# Guessing Mutation Effects at an Antibody Interface

Target, Primosomal replication protein PriB/PriC domain protein from Gammaproteobacteria (possibly one domain of it): MRLDQIQQMIDKYVEAELAVLEGKSITFNGRNVTRENLAEIRKGREYWEERLSKVQRQQAHQNASGRFKLVRF

Starting antibody Fv, with heavy chain (HC) and light chain (LC) each numbered sequentially from 1: VH: EVQLQQSGTVLARPGTSVKMSCKASGYTSTNHFIHWVKQRPGQGLEWIGSILPFLGEINYKQKFKGKAKLTAVTSASTAYMEVNSLTNEDSAVYYCTREDSDTFKLYWGQGTLVTVSA VL: DIQMTQTTSSLSASLGDRVTIGCRASQDVSNYLNWYQQKPDGAVRLLIYYASNLASGVPSRFSGSGSGTHFSLTISNLEQEDIGTYFCHQYYTTPLTFGSGTKLEIK

In silico complex, binder last:
């Protein structure tokens, strides 16, 4: 999964988190998400943020062990 | 370690539907994509689609839109795939996989054999 | 769609040999490529991830190389347990696609 695709997932969780903190609900693909789901929303955001960090570290490691290229994010 | 347990072998008639399951155990979360992959006998692997259970995000390869239906029951850590209007071309082993957060690894289920015959 | 091509469909080798299996992507997939082994019973095991990283629990006689459109898997000091089918997998973009596989047999 590319960095831009991971960022899109983070953005969806941020959108959900902000909506439910404002007392609203939000629908993703027919699934309604509300304030009672806040803990799972935050867990999902943190998972995808950690996934982003892991990919960024992996790219830095690959660049350090081979020919260097500027990595676009 | 995440383990994926798939439902058993299905013998089906042409024109019917089959629904198969993929239950995750170990460290599990509804925020991971589950992928489904088809393998016909003696052939390679073909991606069918994916589901992210918590957000209900579903992606299909174009040829499987309307042919396969992905669902999930988050409280049971179980994903499902239904394949409709079965023909001989649907005879295959179907794998479920789950993405690992760490390294883009896929954890693979053991496969479900579907045999379609008159 | 990104087509993954493995030109060698089967390979026969002796114990102790060094074999190399190639994979070509029809478009640039950067390093978003994994190698999997499928045993004769159908079980699938990750070998290499992100083009060149050895997966946990996989013997160091397996290695991966390449980037972009040309990739290879190398198995040094071939052992009996290495029988199976090896395939590459790109996860750069959907639809996710796999190579057709290279069946490895031991003489």
């Amino acid at each position: 999964m590319r960095l831009d695709q991971i960022q899109q997932m983070i953005d969806k969780y941020v959108e959900a988190e902000l909506a439910v903190l404002e007392g609203k609900s939000i629908t993703f693909n027919g699934r309604n998400v509300t304030r009672e789901n806040l803990a799972e929303i935050r867990k999902g955001r943190e998972y995808w943020e950690e996934r982003l960090s892991k990919v960024q570290r992996q790219q830095a490691h690959q660049n350090a062990s081979g020919r260097f290229k500027l990595v676009r994010f | 370690e995440v383990q994926l347990q798939q439902s058993g072998t299905v013998l089906a008639r042409p024109g019917t539907s089959v629904k198969m399951s993929c239950k995750a155990s170990g460290y599990t979360s509804t925020n991971h994509f589950i992928h489904w992959v088809k393998q016909r006998p003696g052939q390679g692997l073909e991606w069918i689609g994916s589901i992210l259970p918590f957000l209900g995000e579903i992606n299909y390869k174009q040829k499987f839109k309307g042919k396969a239906k992905l669902t999930a029951v988050t409280s049971a850590s179980t994903a499902y795939m239904e394949v409709n209007s079965l023909t001989n071309e649907d005879s295959a082993v179907y794998y479920c996989t789950r993405e690992d957060s760490d390294t883009f690894k896929l954890y693979w289920g053991q496969g479900t054999l579907v045999t379609v015959s008159a | 769609d990104i087509q993954m091509t493995q030109t060698t469909s089967s390979l026969s080798a002796s114990l102790g040999d060094r074999v190399t299996i190639g994979c070509r992507a029809s478009q640039d997939v950067s390093n978003y490529l994994n190698w999997y082994q499928q045993k004769p019973d159908g079980a699938v095991r990750l070998l290499i991830y992100y083009a060149s990283n050895l997966a946990s629990g996989v013997p160091s006689r397996f290695s991966g190389s390449g980037s972009g459109t040309h990739f290879s898997l190398t198995i040094s000091n071939l052992e009996q347990e290495d029988i199976g089918t090896y395939f590459c997998h790109q996860y750069y973009t959907t639809p996710l696609t796999f190579g057709s596989g290279t069946k490895l047999e031991i003489k």

Every structure and every outcome below is a structure prediction model's opinion of the interface; nothing here was measured in a lab.

1. Is predicted binding better after LC N31H/Y92P, or not? Not. It's worse, and the parent sequence stays as it was. LC Y92, in CDR-L3, lies against target R2 and makes a backbone H-bond to it. LC N31, in CDR-L1, only grazes target Q62. The variant has no reliably predicted pose, so its new contacts can't be read. One plausible reason is that proline lacks the aromatic ring that rested on R2, though the two mutations came together.

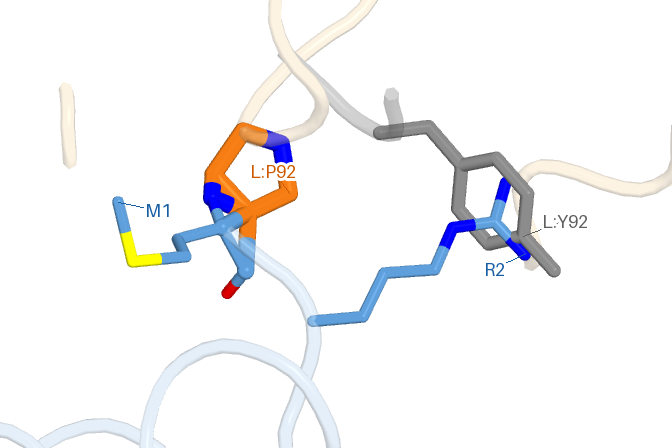
LC Y92P in close-up, with the old side chain in gray, the new one in orange and target residues M1 and R2 in blue. Dashes in these pictures mark polar contacts in a single prediction; the discussion ignores those that don't recur across predictions.

2. What's the likely effect of HC H32Y/E99Q? Likely a large loss in binding, so the parent sequence is kept. In the parent, HC H32 (CDR-H1) packs against target Y47, and HC E99 (CDR-H3) forms a salt bridge with target R51. The model no longer places the variant with confidence. Glutamine is neutral, so losing the charge pairing with R51 probably hurts, but the pair doesn't show how much H32Y contributes.

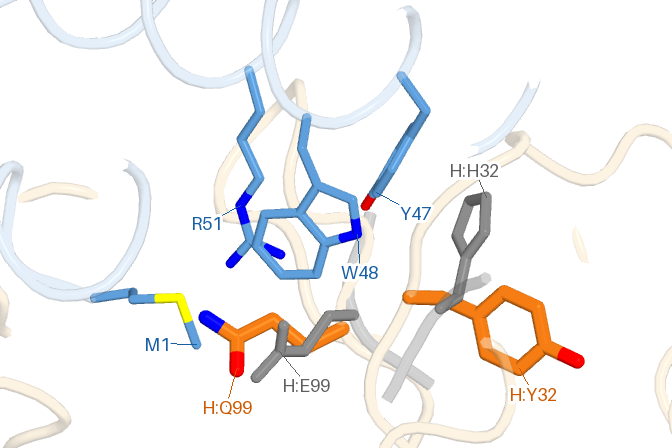
HC H32Y and E99Q, laid onto the parent's pose, with target residues M1, Y47, W48 and R51.

3. Is HC L55E/I58S likely to make the binder stickier toward the target? No, likely far less sticky, and the parent sequence stands. Both positions are in CDR-H2. HC L55 packs on target Y13 and F28, while HC I58 just brushes target N29. No dependable pose is predicted for the variant. A likely factor is that L55E puts a charged side chain where a greasy one met two aromatic residues.

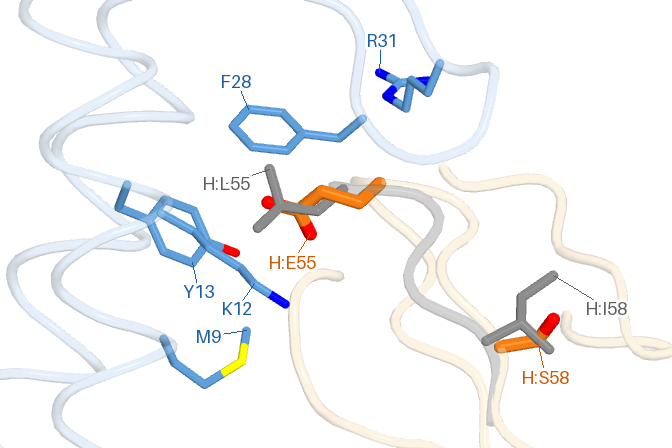
HC L55E and I58S, laid onto the parent's pose, with target residues M9, K12, Y13, F28 and R31.

4. True or false: the HC F54N/I58V variant would outperform the parent sequence in predicted binding. False, it would underperform, and neither mutation is kept. HC F54, in CDR-H2, packs on target Y13, N37, E40 and I41, and its backbone H-bonds to target R31. HC I58 has only slight contact with N29. The variant's pose is too uncertain to show what replaces these contacts. Asparagine is smaller and polar, so it would probably fill F54's place poorly.

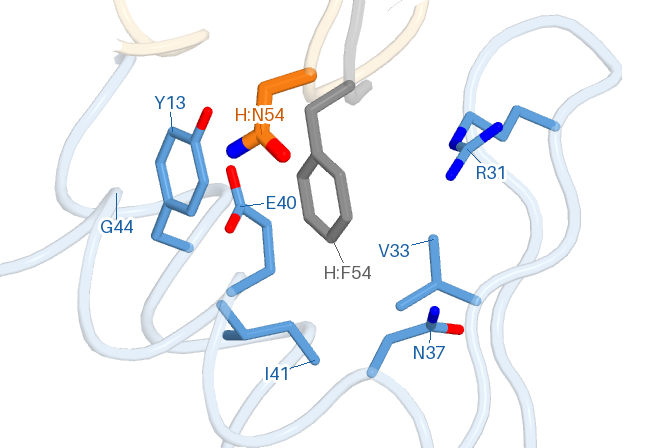
HC F54N, laid onto the parent's pose, with target residues Y13, R31, V33, N37, E40, I41 and G44.

5. Classify the predicted effect of HC T30N/L52I on interface affinity: enhancing, neutral, or detrimental? Neutral, so the parent sequence doesn't change. HC T30 (CDR-H1) H-bonds to target E40, whereas N30 makes only marginal contact there. HC L52 (CDR-H2) has little contact with target M9 and Y13, whereas I52 packs on M9 and W48. HC E57 also gains an H-bond to target N29. The lost and gained contacts may roughly offset each other.

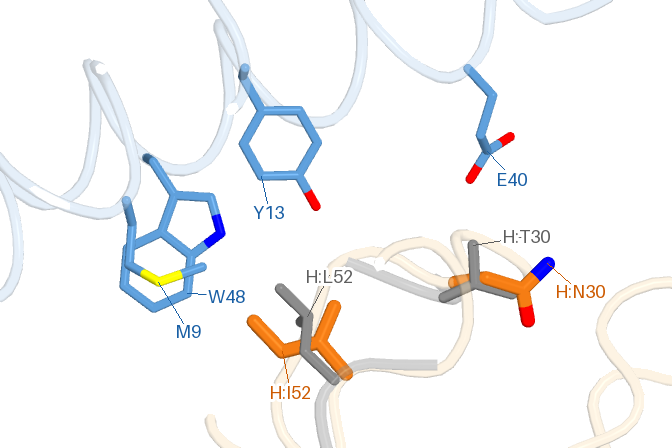
HC T30N and L52I with target residues M9, Y13, E40 and W48.

6. Is predicted binding better after HC Y27I/LC Y50H, or not? Not better; about unchanged, and the parent sequence is retained. HC Y27 (CDR-H1) has no lasting contact with the target before or after. LC Y50 (CDR-L2) packs on target Q58, Q59 and Q62 and H-bonds to Q59 and Q62; H50 keeps only the packing on Q58. Elsewhere, HC P53 and A72 gain backbone H-bonds to target N29, which may compensate for what LC 50 gives up.

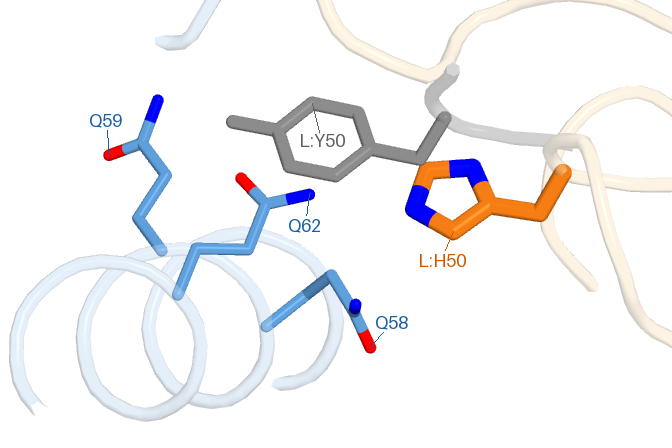
LC Y50H with target residues Q58, Q59 and Q62.

7. What's the likely effect of HC N31Y/F33L? Likely a large gain in binding, so both mutations enter the parent sequence. Both are in CDR-H1. N31 H-bonds to target Y13 and E40 and packs on Y13 and G44; Y31 gives up those H-bonds but packs on target K43, G44 and Y47, keeping a backbone H-bond to W48. L33 still packs on W48 but leaves M1 and M9. Tyrosine's larger aromatic surface may help at 31, though this variant alone can't divide the credit.

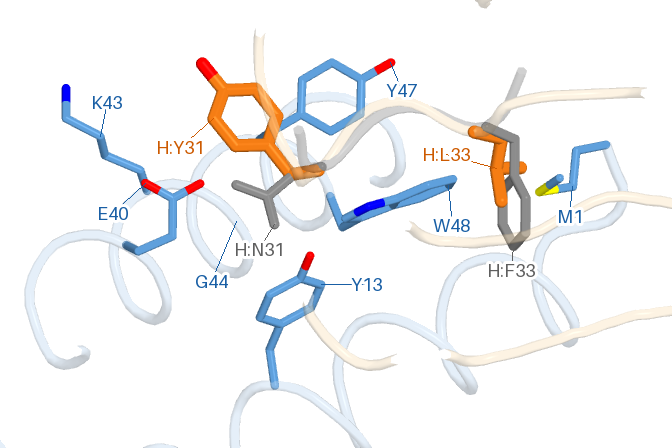
HC N31Y and F33L with target residues M1, Y13, E40, K43, G44, Y47 and W48.

8. Is HC F54R/L55T likely to make the binder stickier toward the target? No, likely less sticky, so the parent sequence, now with Y31 and L33, is unchanged. F54 packs on target V33, N37 and E40, and L55 on K12, Y13 and F28. In the variant the binder sits differently: R54 packs on target D11, and T55 hardly meets it. R54 finds an acidic neighbor, but that probably doesn't repay the loss of two hydrophobic side chains.

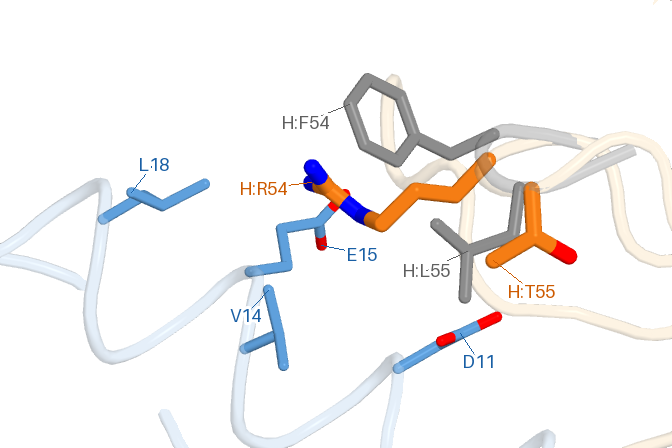
HC F54R and L55T, with the old binder laid onto the new pose, and target residues D11, V14, E15 and L18.

9. True or false: the HC H32Q variant would outperform the parent sequence in predicted binding. False, it would underperform, so H32 remains. This single CDR-H1 mutation still packs on target Y47. In the light chain, Y92 gains packing on target R2 but loses its backbone-to-backbone H-bond with M1. Glutamine has no aromatic ring to set against Y47, which may be part of the cost.

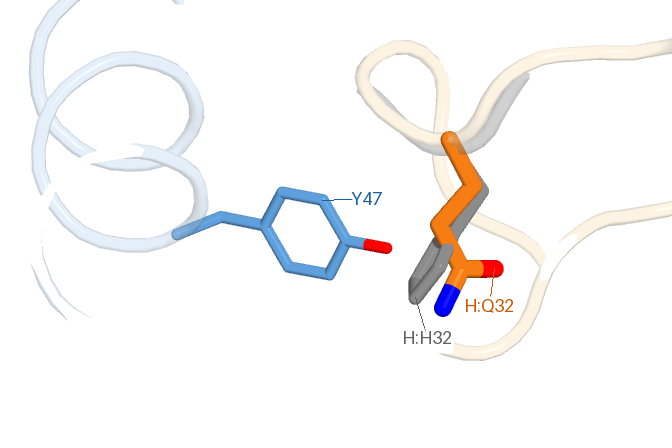
HC H32Q with target residue Y47.

10. Classify the predicted effect of HC L33Y on interface affinity: enhancing, neutral, or detrimental? Strongly detrimental, so L33 stays. In the parent, L33 packs on target W48; with Y33, the model can't settle on a trustworthy pose. Size alone is a weak explanation, since the starting antibody had phenylalanine here. Tyrosine's added polar hydroxyl may be what fits badly among hydrophobic neighbors.

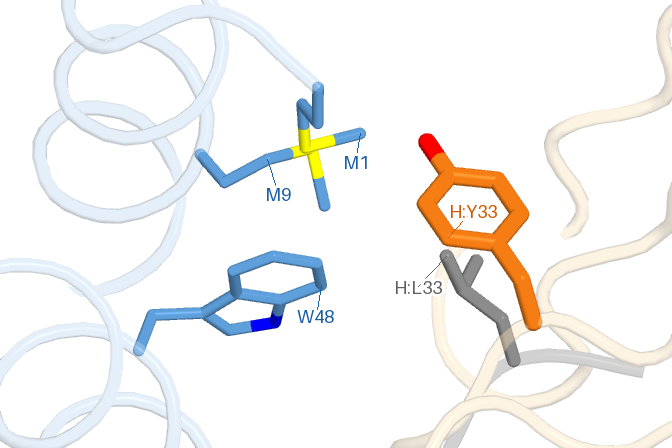
HC L33Y with target residues M1, M9 and W48.

11. Is predicted binding better after LC S30Y, or not? Better, yes, and Y30 joins the parent sequence. S30, in CDR-L1, H-bonds to target Q62. Y30 loses that H-bond and has only light contact with target Q62 and R67. The mutation was made alone, so the predicted gain belongs to it, but these contacts don't explain it.

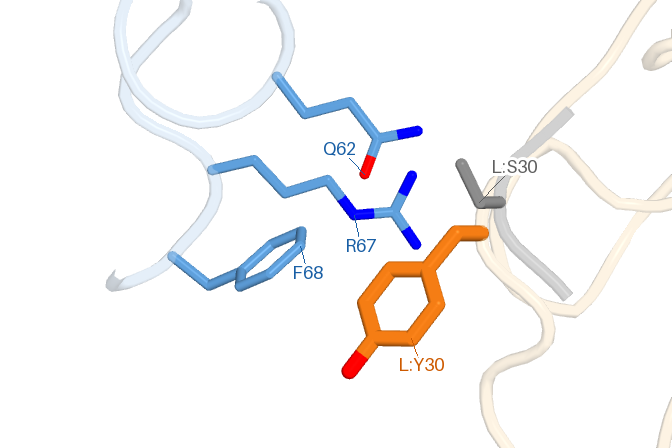
LC S30Y with target residues Q62, R67 and F68.

12. What's the likely effect of HC Y31N? Likely a loss in binding, so Y31 stays. This restores the starting residue in the improved parent. N31 regains H-bonds to target Y13 and to the backbone of E40, and HC H32 gains one to Y47. What disappears is Y31's packing on target K43 and Y47. The broad aromatic side chain seems to be worth more here than the extra H-bonds.

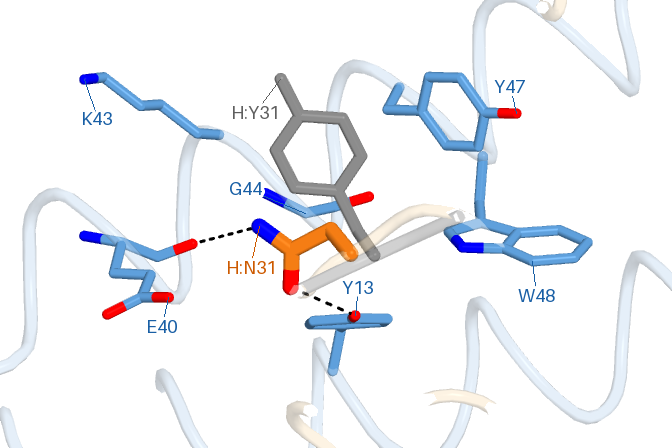
HC Y31N with target residues Y13, E40, K43, G44, Y47 and W48.

13. Is HC Y31M/L52F likely to make the binder stickier toward the target? No, likely less sticky, and the parent sequence holds. M31 packs only on target Y47, losing K43, G44 and the backbone H-bond to W48. F52 packs on target Y13, G44, Y47 and W48, more widely than L52 did. But the pose shifts, and both T30's H-bond to E40 and L33's packing on W48 are lost. Methionine lacks tyrosine's ring, which may matter, though the mutations aren't separated.

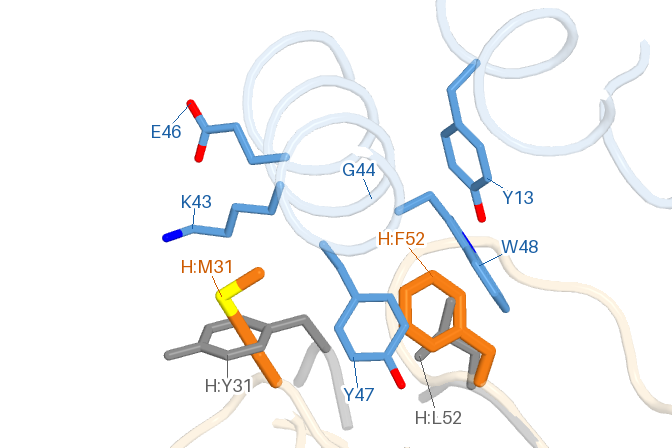
HC Y31M and L52F, with the old binder laid onto the new pose, and target residues Y13, K43, G44, E46, Y47 and W48.

14. True or false: the HC S50Y/LC T93E variant would outperform the parent sequence in predicted binding. True, it would outperform it, and both mutations are carried forward. HC S50 (CDR-H2) has no lasting target contact, while Y50 packs on target M1 and M9. LC T93 (CDR-L3) barely reaches target R2 and Q5, while E93 packs on R2. New hydrophobic contact and an acid beside a basic residue are both plausible contributors, and the pair can't say which matters more.

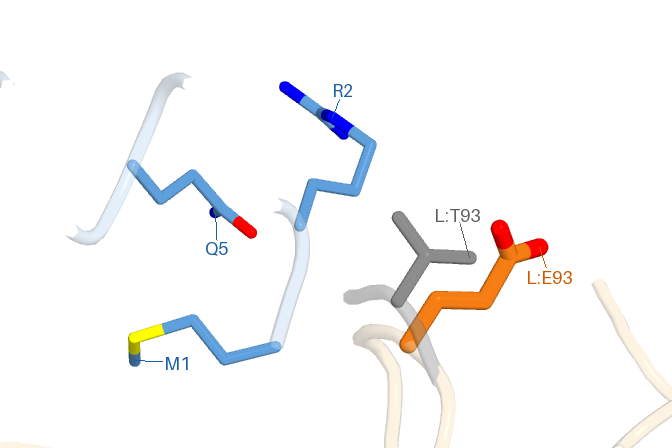
LC T93E with target residues M1, R2 and Q5.

15. Classify the predicted effect of HC F54L on interface affinity: enhancing, neutral, or detrimental? Detrimental, so F54 stays. F54 packs on target Y13, V33, E40 and I41; L54 keeps only V33. T30's H-bond to E40 and P53's backbone H-bond to N29 also vanish. Leucine is hydrophobic too, so the smaller side chain and missing ring are the likelier problem.

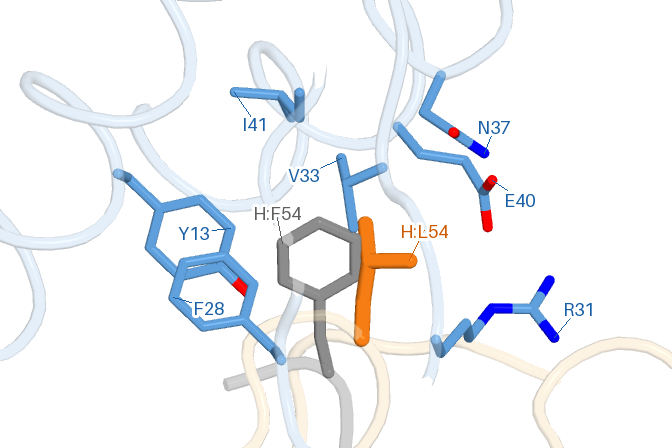
HC F54L with target residues Y13, F28, R31, V33, N37, E40 and I41.

16. Is predicted binding better after HC F54L/LC Y92W, or not? Not. It's worse, and the parent sequence is kept. L54 now packs on target V33 and E40, still without Y13 and I41. W92 keeps the backbone-to-backbone H-bond with target M1, adds one with R2 and packs on R2. Those light-chain gains apparently don't make up for losing phenylalanine's larger aromatic surface at HC 54.

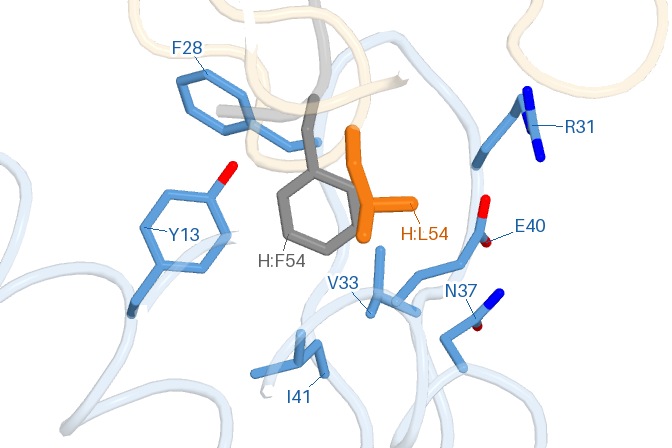
HC F54L, from the variant that also carries LC Y92W, with target residues Y13, F28, R31, V33, N37, E40 and I41.

17. What's the likely effect of HC Y31N/D102Q? Likely a large loss in binding, so both parent residues remain. N31 again trades packing on target K43 and Y47 for H-bonds to Y13 and the backbone of E40. HC D102 (CDR-H3) makes a backbone H-bond to target K54, and Q102 keeps it. Y31N alone was already predicted to hurt in the earlier parent. Removing D102's negative charge near K54 may add to the damage, but that is not isolated.

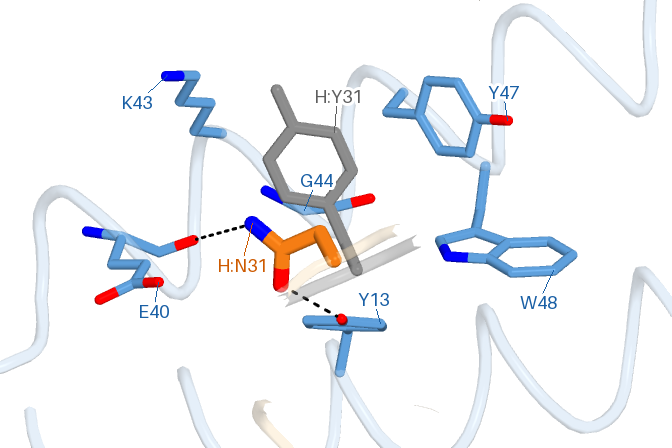
HC Y31N, from the variant that also carries D102Q, with target residues Y13, E40, K43, G44, Y47 and W48.

18. Is HC H32Q likely to make the binder stickier toward the target? No, likely less sticky, so H32 stays in this parent too. Q32 still packs on target Y47, but nearby CDR-H2 contacts are lost: P53's backbone H-bond to N29, F54's packing on Y13 and L55's on M9. As before, the missing aromatic ring is a reasonable suspect.

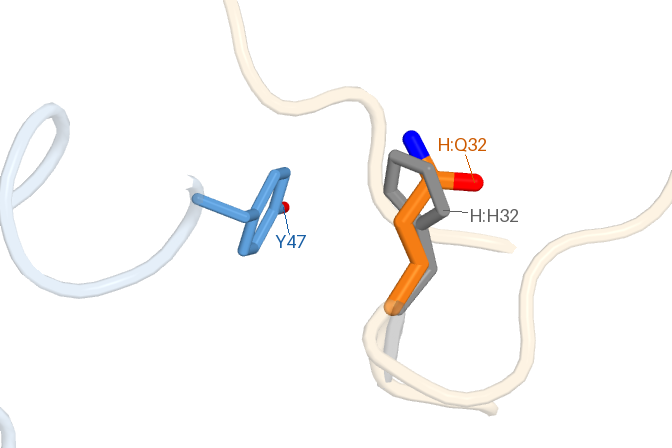
HC H32Q, in the parent carrying HC Y50 and LC E93, with target residue Y47.

The last parent sequence is the overall best, predicted to bind far better than the starting antibody. It carries HC N31Y, F33L and S50Y with LC S30Y and T93E: VH: EVQLQQSGTVLARPGTSVKMSCKASGYTSTYHLIHWVKQRPGQGLEWIGYILPFLGEINYKQKFKGKAKLTAVTSASTAYMEVNSLTNEDSAVYYCTREDSDTFKLYWGQGTLVTVSA VL: DIQMTQTTSSLSASLGDRVTIGCRASQDVYNYLNWYQQKPDGAVRLLIYYASNLASGVPSRFSGSGSGTHFSLTISNLEQEDIGTYFCHQYYETPLTFGSGTKLEIK

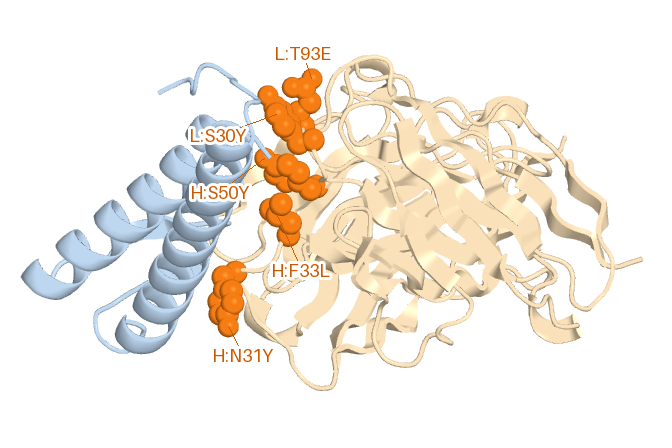
The whole final complex, with the target in pale blue, the binder in pale orange and the side chains that differ from the start as orange spheres.

So what does this target want from a binder? The predictions favor a heavy chain that does most of the work through aromatic and hydrophobic side chains. HC 31 favors tyrosine against target K43, G44 and Y47; asparagine is predicted to be worse there even when tested alone. HC 32 favors histidine over glutamine beside Y47. HC 33 favors leucine over tyrosine near W48, but leucine was never separated from N31Y when it replaced phenylalanine.

In CDR-H2, HC 54 favors phenylalanine: leucine alone is predicted to lose binding, and asparagine and arginine do no better in pairs. HC 55 looks best kept hydrophobic near target Y13 and F28, though glutamate and threonine were tried only alongside other mutations. Tyrosine at HC 50 and glutamate at LC 93 help as a pair. Tyrosine at LC 30 helps by itself, for reasons the contacts don't reveal.

Charge matters too. HC E57 faces target K12, E99 faces R51 and D102 lies near K54, so acidic side chains suit these places. Neutral replacements at 99 and 102 appear only in variants with large predicted losses, each with a second mutation. The predictions therefore advise against shrinking the aromatics at HC 31 and 54, putting polar or charged groups at HC 55, or neutralizing the acids that face the target's basic residues. HC 30, HC 52 and LC 50 look more forgiving, since the pairs T30N/L52I and HC Y27I/LC Y50H change little.